Mutating a minibinder against a clostridial stress-response A/B barrel protein

A protein surface that mixes small nonpolar side chains with charged ones poses an awkward chemical problem. A binder has to cover the nonpolar groups closely enough to exclude water, while leaving each neighboring charge either solvated or paired. The site studied here, on a stress-response A/B barrel domain-containing protein from Clostridia, was of this kind, and the binder was a helical miniprotein of 85 residues. All structures and effects on binding were computed, and only experiments could confirm them.

Target sequence: MVRHIIFWTFSDKVNDSNRKEVLKMMSDSVKNLVGKIPGLIKAEIGENFADSDCDFVFYAEFERMENIPAFQVHPLHIAHKERSAPYVKTRFVADYVSE

Starting binder sequence: QLLSSERERYKREIEEAFKALDEELFKNYPGISEEDKERAYKYEAETELGENDELFEKAVKILKEAEEKGLSNAETARKLLELLR

The two are predicted to dock like this:
Amino acid sequence: MVRHIIFWTFSDKVNDSNRKEVLKMMSDSVKNLVGKIPGLIKAEIGENFADSDCDFVFYAEFERMENIPAFQVHPLHIAHKERSAPYVKTRFVADYVSE
Amino acid sequence: QLLSSERERYKREIEEAFKALDEELFKNYPGISEEDKERAYKYEAETELGENDELFEKAVKILKEAEEKGLSNAETARKLLELLR
């Protein structure tokens, strides 16, 4: 199984008053992709509760490595990026194979 | 430095590359209008790459190398996606 993980930080447009709403919007947005983008098995947003440099995580599972570039170019994924863009700042990406 | 007209031309080349890869992988599957597809490709070219000068310079280099090597638009898009990882 192929895993695609992105550790994100929030932009300065996210604060205590809107954080929960932003996370819900992003979570609903990525979950909606499952079953619509070929090879995407699971997609979720998780808020980081550790004391670290990351605010939230995008976690996805794919059937095959080739599904990642397909996901990246897929219009539904790009629409998700467009709607999330105001609220994110930095990212670190890891792709790996695990059983 | 790129002229404004050159920058707009490269944005259109980036759009065509992403469109070519999506069509290769998905073969016009149902559920997404052509308007939504075009909006998505335009967002990638104009915003994700086009509003970041460092990334855009790297994208232009990829486009020029792809042309020199005779790469297809879909293969060019695969290289451009490395900038967005």
């Amino acid at each position: 199984m192929v895993r695609h993980i992105i550790f994100w930080t929030f932009s300065d447009k996210v604060n205590d008053s809107n954080r929960k709403e932003v996370l819900k919007m992003m979570s609903d947005s990525v979950k909606n992709l499952v079953g619509k983008i070929p090879g995407l098995i699971k997609a979720e947003i998780g808020e980081n509760f550790a004391d670290s440099d990351c605010d939230f995580v995008f976690y996805a599972e794919f059937e095959r490595m080739e599904n990642i570039p397909a996901f990246q170019v897929h219009p539904l994924h790009i629409a998700h990026k467009e709607r999330s863009a105001p609220y994110v700042k930095t990212r670190f990406v890891a792709d790996y194979v695990s059983e | 430095q790129l002229l404004s007209s050159e920058r707009e031309r490269y944005k259109r080349e980036i759009e065509e590359a992403f469109k070519a890869l999506d069509e290769e992988l998905f073969k016009n599957y149902p559920g997404i209008s052509e308007e939504d597809k075009e909006r998505a490709y335009k967002y990638e070219a104009e915003t994700e790459l086009g509003e970041n000068d460092e990334l855009f310079e790297k994208a232009v280099k990829i486009l020029k190398e792809a042309e020199e090597k005779g790469l297809s638009n879909a293969e060019t898009a695969r290289k451009l996606l490395e900038l967005l990882r």

In the starting model, binder helix 1 lay against target P38, A70, V73, H74 and P75, and the following loop reached target H74, P75 and L76. Helix 2 ran from target P75 and I78 to the charged K81 and E82. Helix 4 and the C-terminus met target P69, Q72 and the strand residues R91 and D95. Each round was compared with the parent, meaning the best design up to that point.

Round 1 tested F18A in binder helix 1, which was disfavored by the calculation. The phenylalanine had rested on target V73, and alanine left only a methyl group in place of the benzyl side chain. Lost nonpolar coverage was a plausible cause, but the variant could not be placed reliably on the target, so its contacts were unknown. The starting design remained the parent.

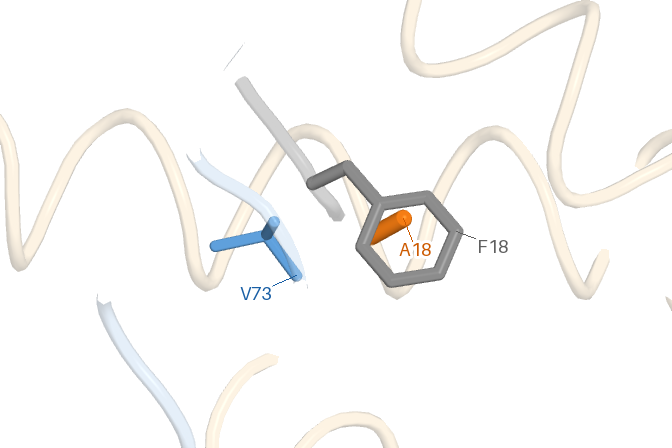
Binder mutation F18A beside target V73, with the old side chain in gray, the new one in orange and the target in blue. Only one of the repeated predictions is pictured each time, with dashes for its possible hydrogen bonds; the description keeps to bonds found in a majority of the models.

In round 2, I32M, in the loop after binder helix 1, was predicted to be deleterious. Isoleucine had packed against target P75 and L76, whereas the methionine variant had no dependable binding geometry. Methionine is also nonpolar, but it is unbranched and more flexible, so hydrophobicity alone seemed insufficient here. The mutation was dropped.

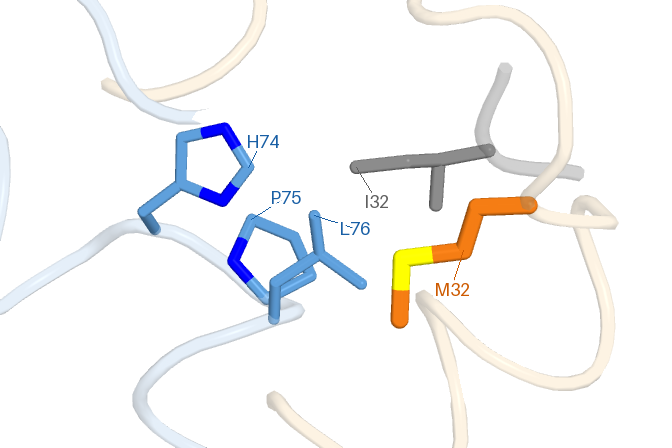
Binder mutation I32M with target H74, P75 and L76.

Round 3 tried I32F at the same binder position, and this was computed to be unfavorable. No trustworthy model emerged to show whether the ring could take over the contacts with target P75 and L76. Taken with the methionine result, this suggested that the compact, branched isoleucine fitted the loop better than a longer or bulkier group. I32 was retained.

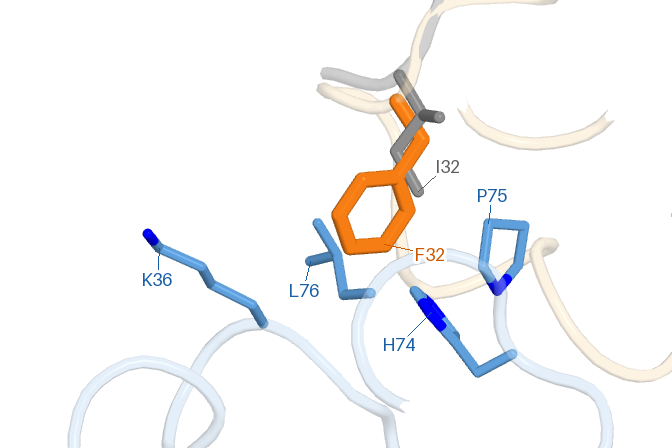
Binder mutation I32F, laid onto the parent's pose, with target K36, H74, P75 and L76.

Round 4 combined F18L, L21I and R85E, a set predicted to destabilize the complex. In the parent, binder F18 and L21 in helix 1 both touched target V73, while the terminal R85 made a backbone hydrogen bond to target R91 and a salt bridge with target D95. The variant's placement was uncertain. Putting a negative charge near the aspartate could have hurt, as could reshaping the side chains around the valine. None of the mutations was kept.

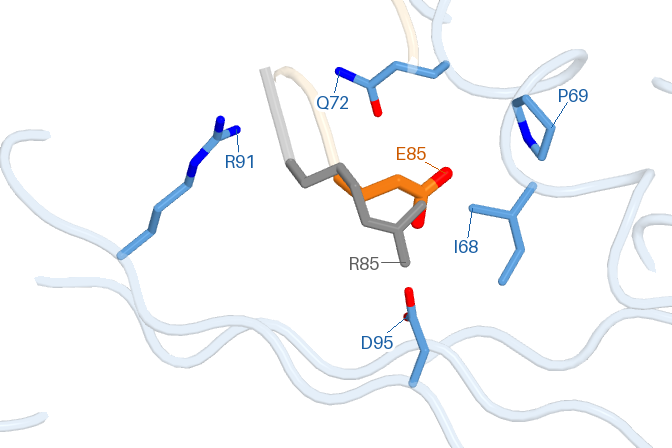
Binder mutation R85E with target I68, P69, Q72, R91 and D95.

F26I, I32K and K37E, made together in round 5, were disfavored by the calculation. Binder F26 in helix 1 had spanned target P38, A70 and H74, and both I32 in the loop and K37 in helix 2 had leaned on target P75. The mutations removed a broad ring, charged a nonpolar position and reversed another charge. Any of these might have disturbed the packing, but without a credible bound model they could not be told apart. The parent was unchanged.

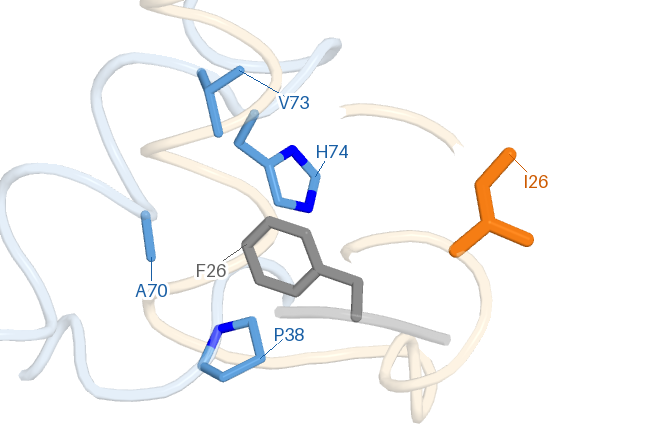
Binder mutation F26I, superimposed on the parent's pose, with target P38, A70, V73 and H74.

Round 6 introduced F26G, Y41F and L83N, which were computed to be unfavorable. Glycine removed the side chain that had covered target P38, A70 and H74, and it also tends to weaken helices. Binder Y41 in helix 2 had touched target P75, while L83 in helix 4 had no persistent partner on the target. F26G was the most obvious suspect on chemical grounds, although the binding mode was unresolved. The set was discarded.

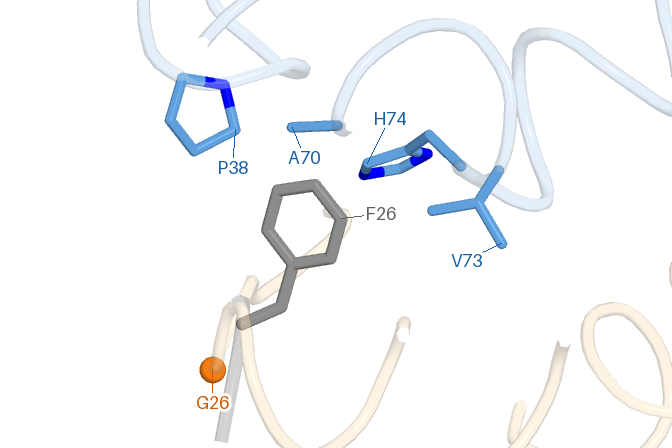
Binder mutation F26G, overlaid on the parent's pose, with target P38, A70, V73 and H74.

In round 7, D22F, E48K and L81K were together predicted to be deleterious. Binder D22 in helix 1 had lain against target V73 and P75, binder E48 in helix 2 against target K81, and binder L81 in helix 4 against target P69 and Q72. The new lysines would have put a positive charge beside the target's lysine and another on a largely nonpolar patch. That remained an inference, since the variant had no reliable orientation, and the starting design was kept.

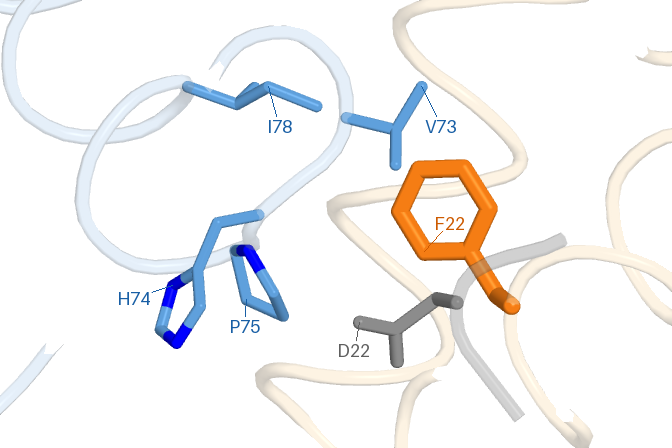
Binder mutation D22F with target V73, H74, P75 and I78.

Round 8 tested E44L in binder helix 2, which was favored by the calculation. The glutamate had packed against target I78 and formed a salt bridge with target K81. Leucine kept the packing and gave up the ion pair. Elsewhere, binder L81 gained contact with target V73, and binder D22 lost contact with target P75. A nonpolar neighbor apparently suited the target's isoleucine better than a carboxylate, whose salt bridge may not have repaid the cost of shedding water. The E44L design became the parent.

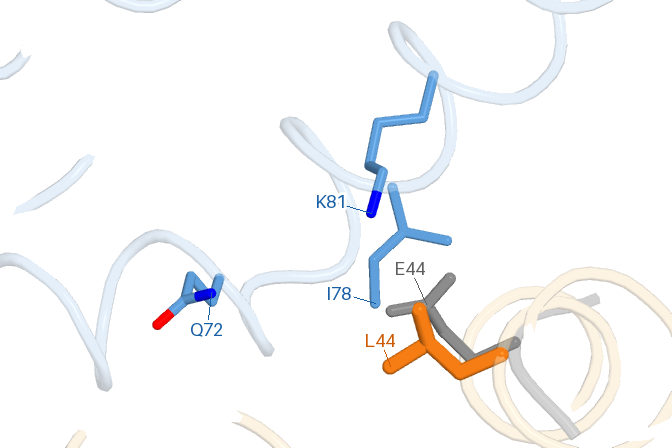
Binder mutation E44L with target Q72, I78 and K81.

Round 9 brought in L25V, K42R and R78F, which were predicted to stabilize the complex by a large margin. In binder helix 1, the smaller V25 kept the leucine's contact with target A70. Position 42 in helix 2 had no lasting target contact as either lysine or arginine. In helix 4, binder R78 had only grazed target P69, whereas F78 packed against it, as aromatic rings often do with proline.

The surrounding contacts also shifted. Binder F26 exchanged target A70 for P75, binder I32 exchanged target L76 for H74, binder Y29 reached target A70, and binder K37 left target P75. The gain could have come from the new ring or from helix 1 settling differently over a shorter side chain, but no mutation was tested alone. All three were carried forward.

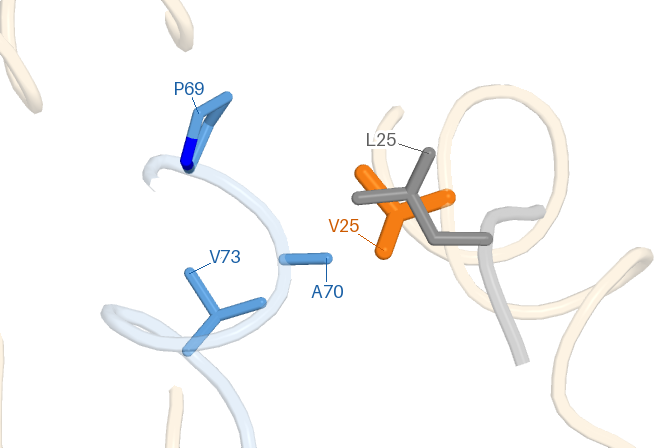
Binder mutation L25V with target P69, A70 and V73.

In round 10, D22Q, E51N and the reversion F78R were computed to be favorable. Binder D22 by then had no steady hold on the target, but Q22 packed against target V73 and hydrogen-bonded to its backbone. Glutamine is longer than aspartate, and its neutral amide can donate a hydrogen bond, which offered a reasonable explanation. Binder position 51 in helix 2 had no regular target contact before or after, and the restored R78 only brushed target P69.

Binder F26 regained target A70 as binder Y29 lost it, and binder L81 and L84 gave up backbone hydrogen bonds to target Q72. The set became the new parent. Its success without F78 indicated that the ring was dispensable, at least alongside these other mutations.

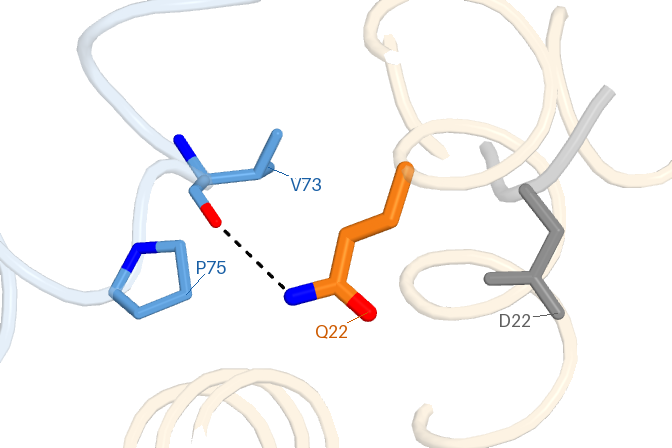
Binder mutation D22Q with target V73 and P75.

Round 11 combined L3S, S5A and E67K, and the set was predicted to be neutral. These binder positions lay in the N-terminal loop, helix 1 and helix 3, respectively, and none engaged the target consistently in either design. Changes of polarity and charge away from the interface seemed to matter little here. The parent was retained.

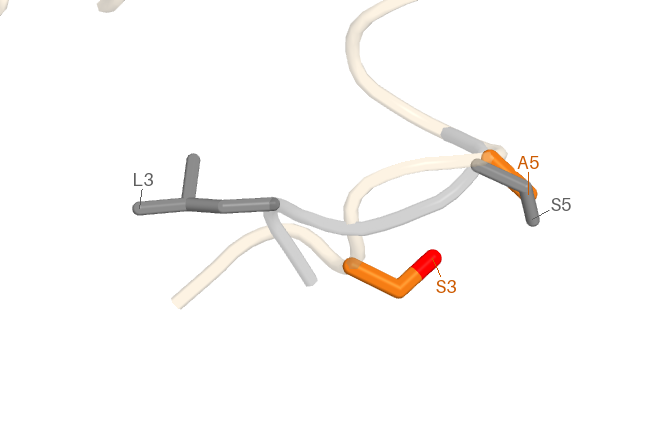
Binder mutations L3S and S5A, with no target residue near enough to be drawn.

E15M in binder helix 1, tested in round 12, was neither favored nor disfavored by the calculation. The glutamate had no stable contact with the target, and methionine made none. Unlike the leucine at binder position 44, this nonpolar replacement for a glutamate apparently had no target surface to cover. It was not adopted.

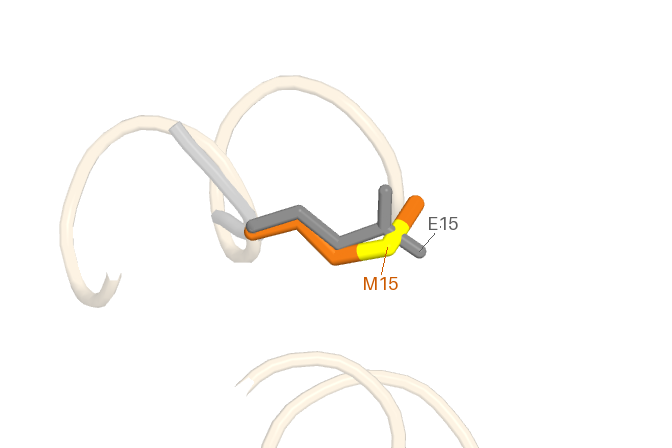
Binder mutation E15M, with no target residue close enough to be shown.

Round 13 introduced Q22M, A40L and Y43F, which were predicted to be strongly deleterious. Binder M22 touched target V73 and I78 but lacked the glutamine's hydrogen bond to the V73 backbone. In helix 2, L40 met the same target residues as alanine, P75 and I78, while F43 added target K81 and A85 to the tyrosine's contacts with I78 and E82.

Binder Y29 gained packing and a hydrogen bond with target H74, and binder V25 moved from target A70 to V73. Binder L21 lost target V73, and binder F26 lost target A70. The new contacts did not amount to a better predicted fit. The missing backbone hydrogen bond may have been costly, or extra bulk at position 40 may have displaced the binder. The set was rejected.

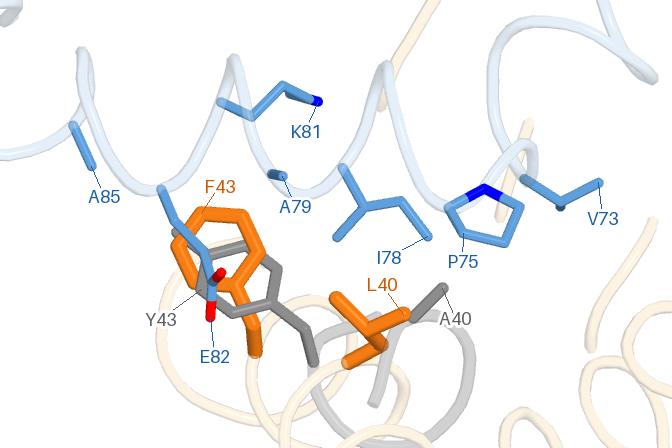
Binder mutations Y43F and A40L with target V73, P75, I78, A79, K81, E82 and A85.

In round 14, Q22E, L44I and L81P were computed to be highly unfavorable. Binder E22, whose carboxylate could not donate a hydrogen bond, lost the glutamine's hold on target V73. Binder I44 kept target I78 but no longer reached V73, and binder P81 kept target V73 but lost P69 and Q72. Proline may also have distorted helix 4. Although binder F18 picked up target V73 and binder Y29 picked up target H74 and P75, binder F26 lost those last two residues and binder V25 lost target A70. Each mutation had a plausible cost, and the parent stood.

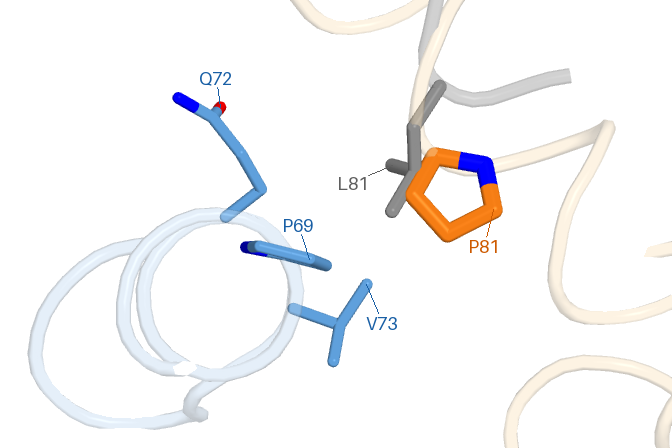
Binder mutation L81P with target P69, Q72 and V73.

Round 15 tested Y29F in the loop after binder helix 1, and it was predicted to be neutral. Both rings rested on target P38, which suggested that the tyrosine hydroxyl added little to this contact. Y29 stayed in the parent.

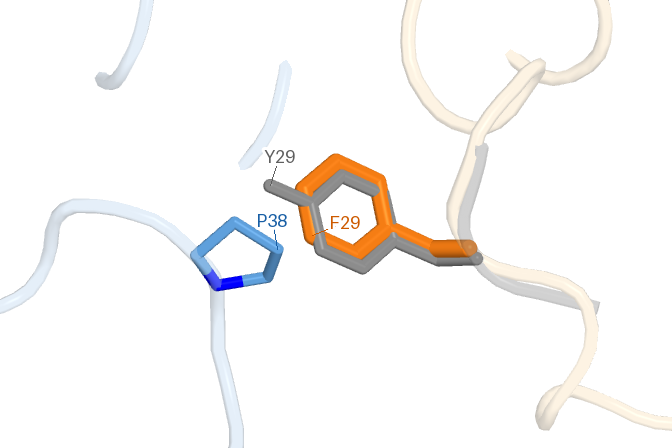
Binder mutation Y29F with target P38.

L21K, L83F and R85H, combined in round 16, were predicted to destabilize the complex greatly. Binder K21 still touched target V73, but it brought a charge toward a nonpolar side chain. Binder L83 had marginal contact with target R91, and F83 had no steady contact at all. At the C-terminus, H85 lay against target Q72, losing the arginine's backbone hydrogen bond to target R91 and its salt bridge with target D95. Histidine is shorter and mostly uncharged, so the loss of this anchor probably contributed, though its share was not isolated. The mutations were dropped.

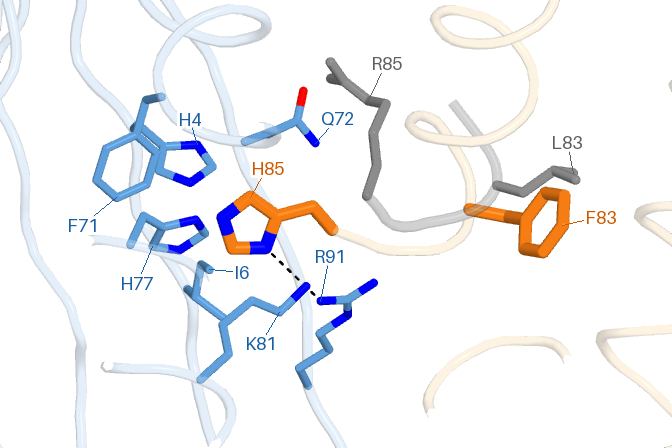
Binder mutations R85H and L83F with target H4, I6, F71, Q72, H77, K81 and R91.

Round 17 tried L44F, E48M and L84V, which were heavily disfavored by the calculation. Binder F44 kept the leucine's contacts with target V73 and I78, binder V84 in helix 4 kept the backbone hydrogen bond to target R91, and binder F18 gained target V73. The clearest loss was at binder position 48, where the parent's salt bridge with target K81 became simple packing. Crowding by the ring or valine's weaker helix preference could also have mattered, although the contacts did not show this. The parent was kept.

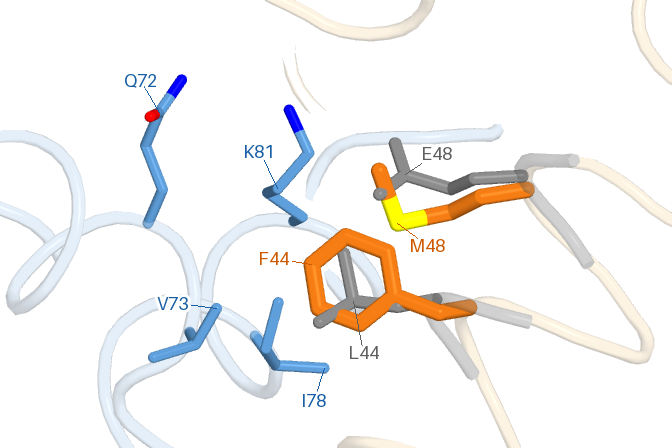
Binder mutations L44F and E48M with target Q72, V73, I78 and K81.

In round 18, D36E, E48M and L81T were computed to be very unfavorable. Binder position 36 in helix 2 touched target P75 with either acidic side chain. M48 lost the salt bridge with target K81 and this time had no persistent contact. The smaller, more polar binder T81 held target P69 and Q72 but not V73. Binder F18 gained target V73, while binder F26 lost target A70. A second large setback involving E48M pointed toward the ion pair, but that mutation was never made alone. The set was not adopted.

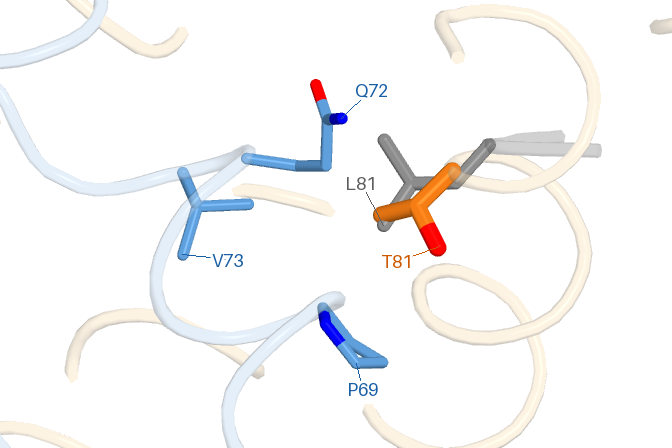
Binder mutation L81T with target P69, Q72 and V73.

The best design overall was the parent established in round 10, carrying D22Q, L25V, K42R, E44L and E51N. It was strongly favored over the starting design by the calculation, and its interface was predicted with confidence.

Final binder sequence: QLLSSERERYKREIEEAFKALQEEVFKNYPGISEEDKERAYRYLAETELGNNDELFEKAVKILKEAEEKGLSNAETARKLLELLR

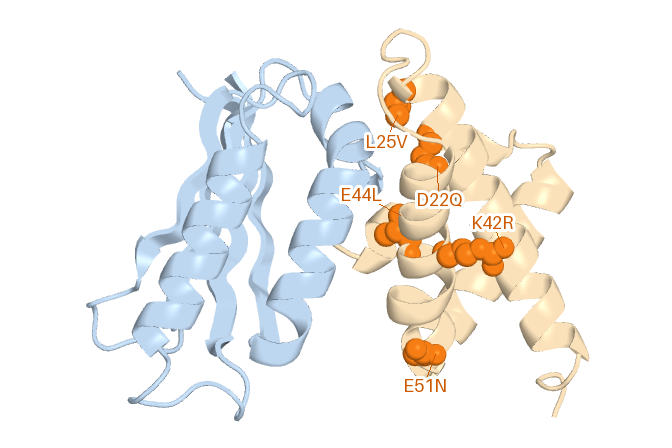
The whole final complex, with the target in pale blue, the binder in pale orange and the side chains that differ from the start as orange spheres.

Taken together, the predictions favored close nonpolar coverage of target P69, A70, V73, P75 and I78. Binder L21, V25, F26, I32, A40, Y43, L44 and L81 supplied most of it. Leucine in place of glutamate at position 44 was the only gain traced to a single mutation. Isoleucine was preferred to methionine or phenylalanine at position 32, while either tyrosine or phenylalanine served at position 29, over target P38. Binder F18 was preferred to alanine in the starting design, although it had no steady target contact in the final one.

Around this patch, the favored design had specific polar partners: the amide of binder Q22 for the target V73 backbone, the acidic binder E48 for target K81, the long, basic binder R85 for target D95, and backbone hydrogen bonds from binder L84 and R85 to target R91. The predictions argued against removing those side-chain partners, adding charge at binder positions 21, 32 or 81, shrinking F26, enlarging A40, or replacing L44 or L81 with differently shaped residues. Those warnings came from combined mutations, so each was less certain on its own than the overall preference for well-fitted nonpolar side chains bordered by matched polar groups.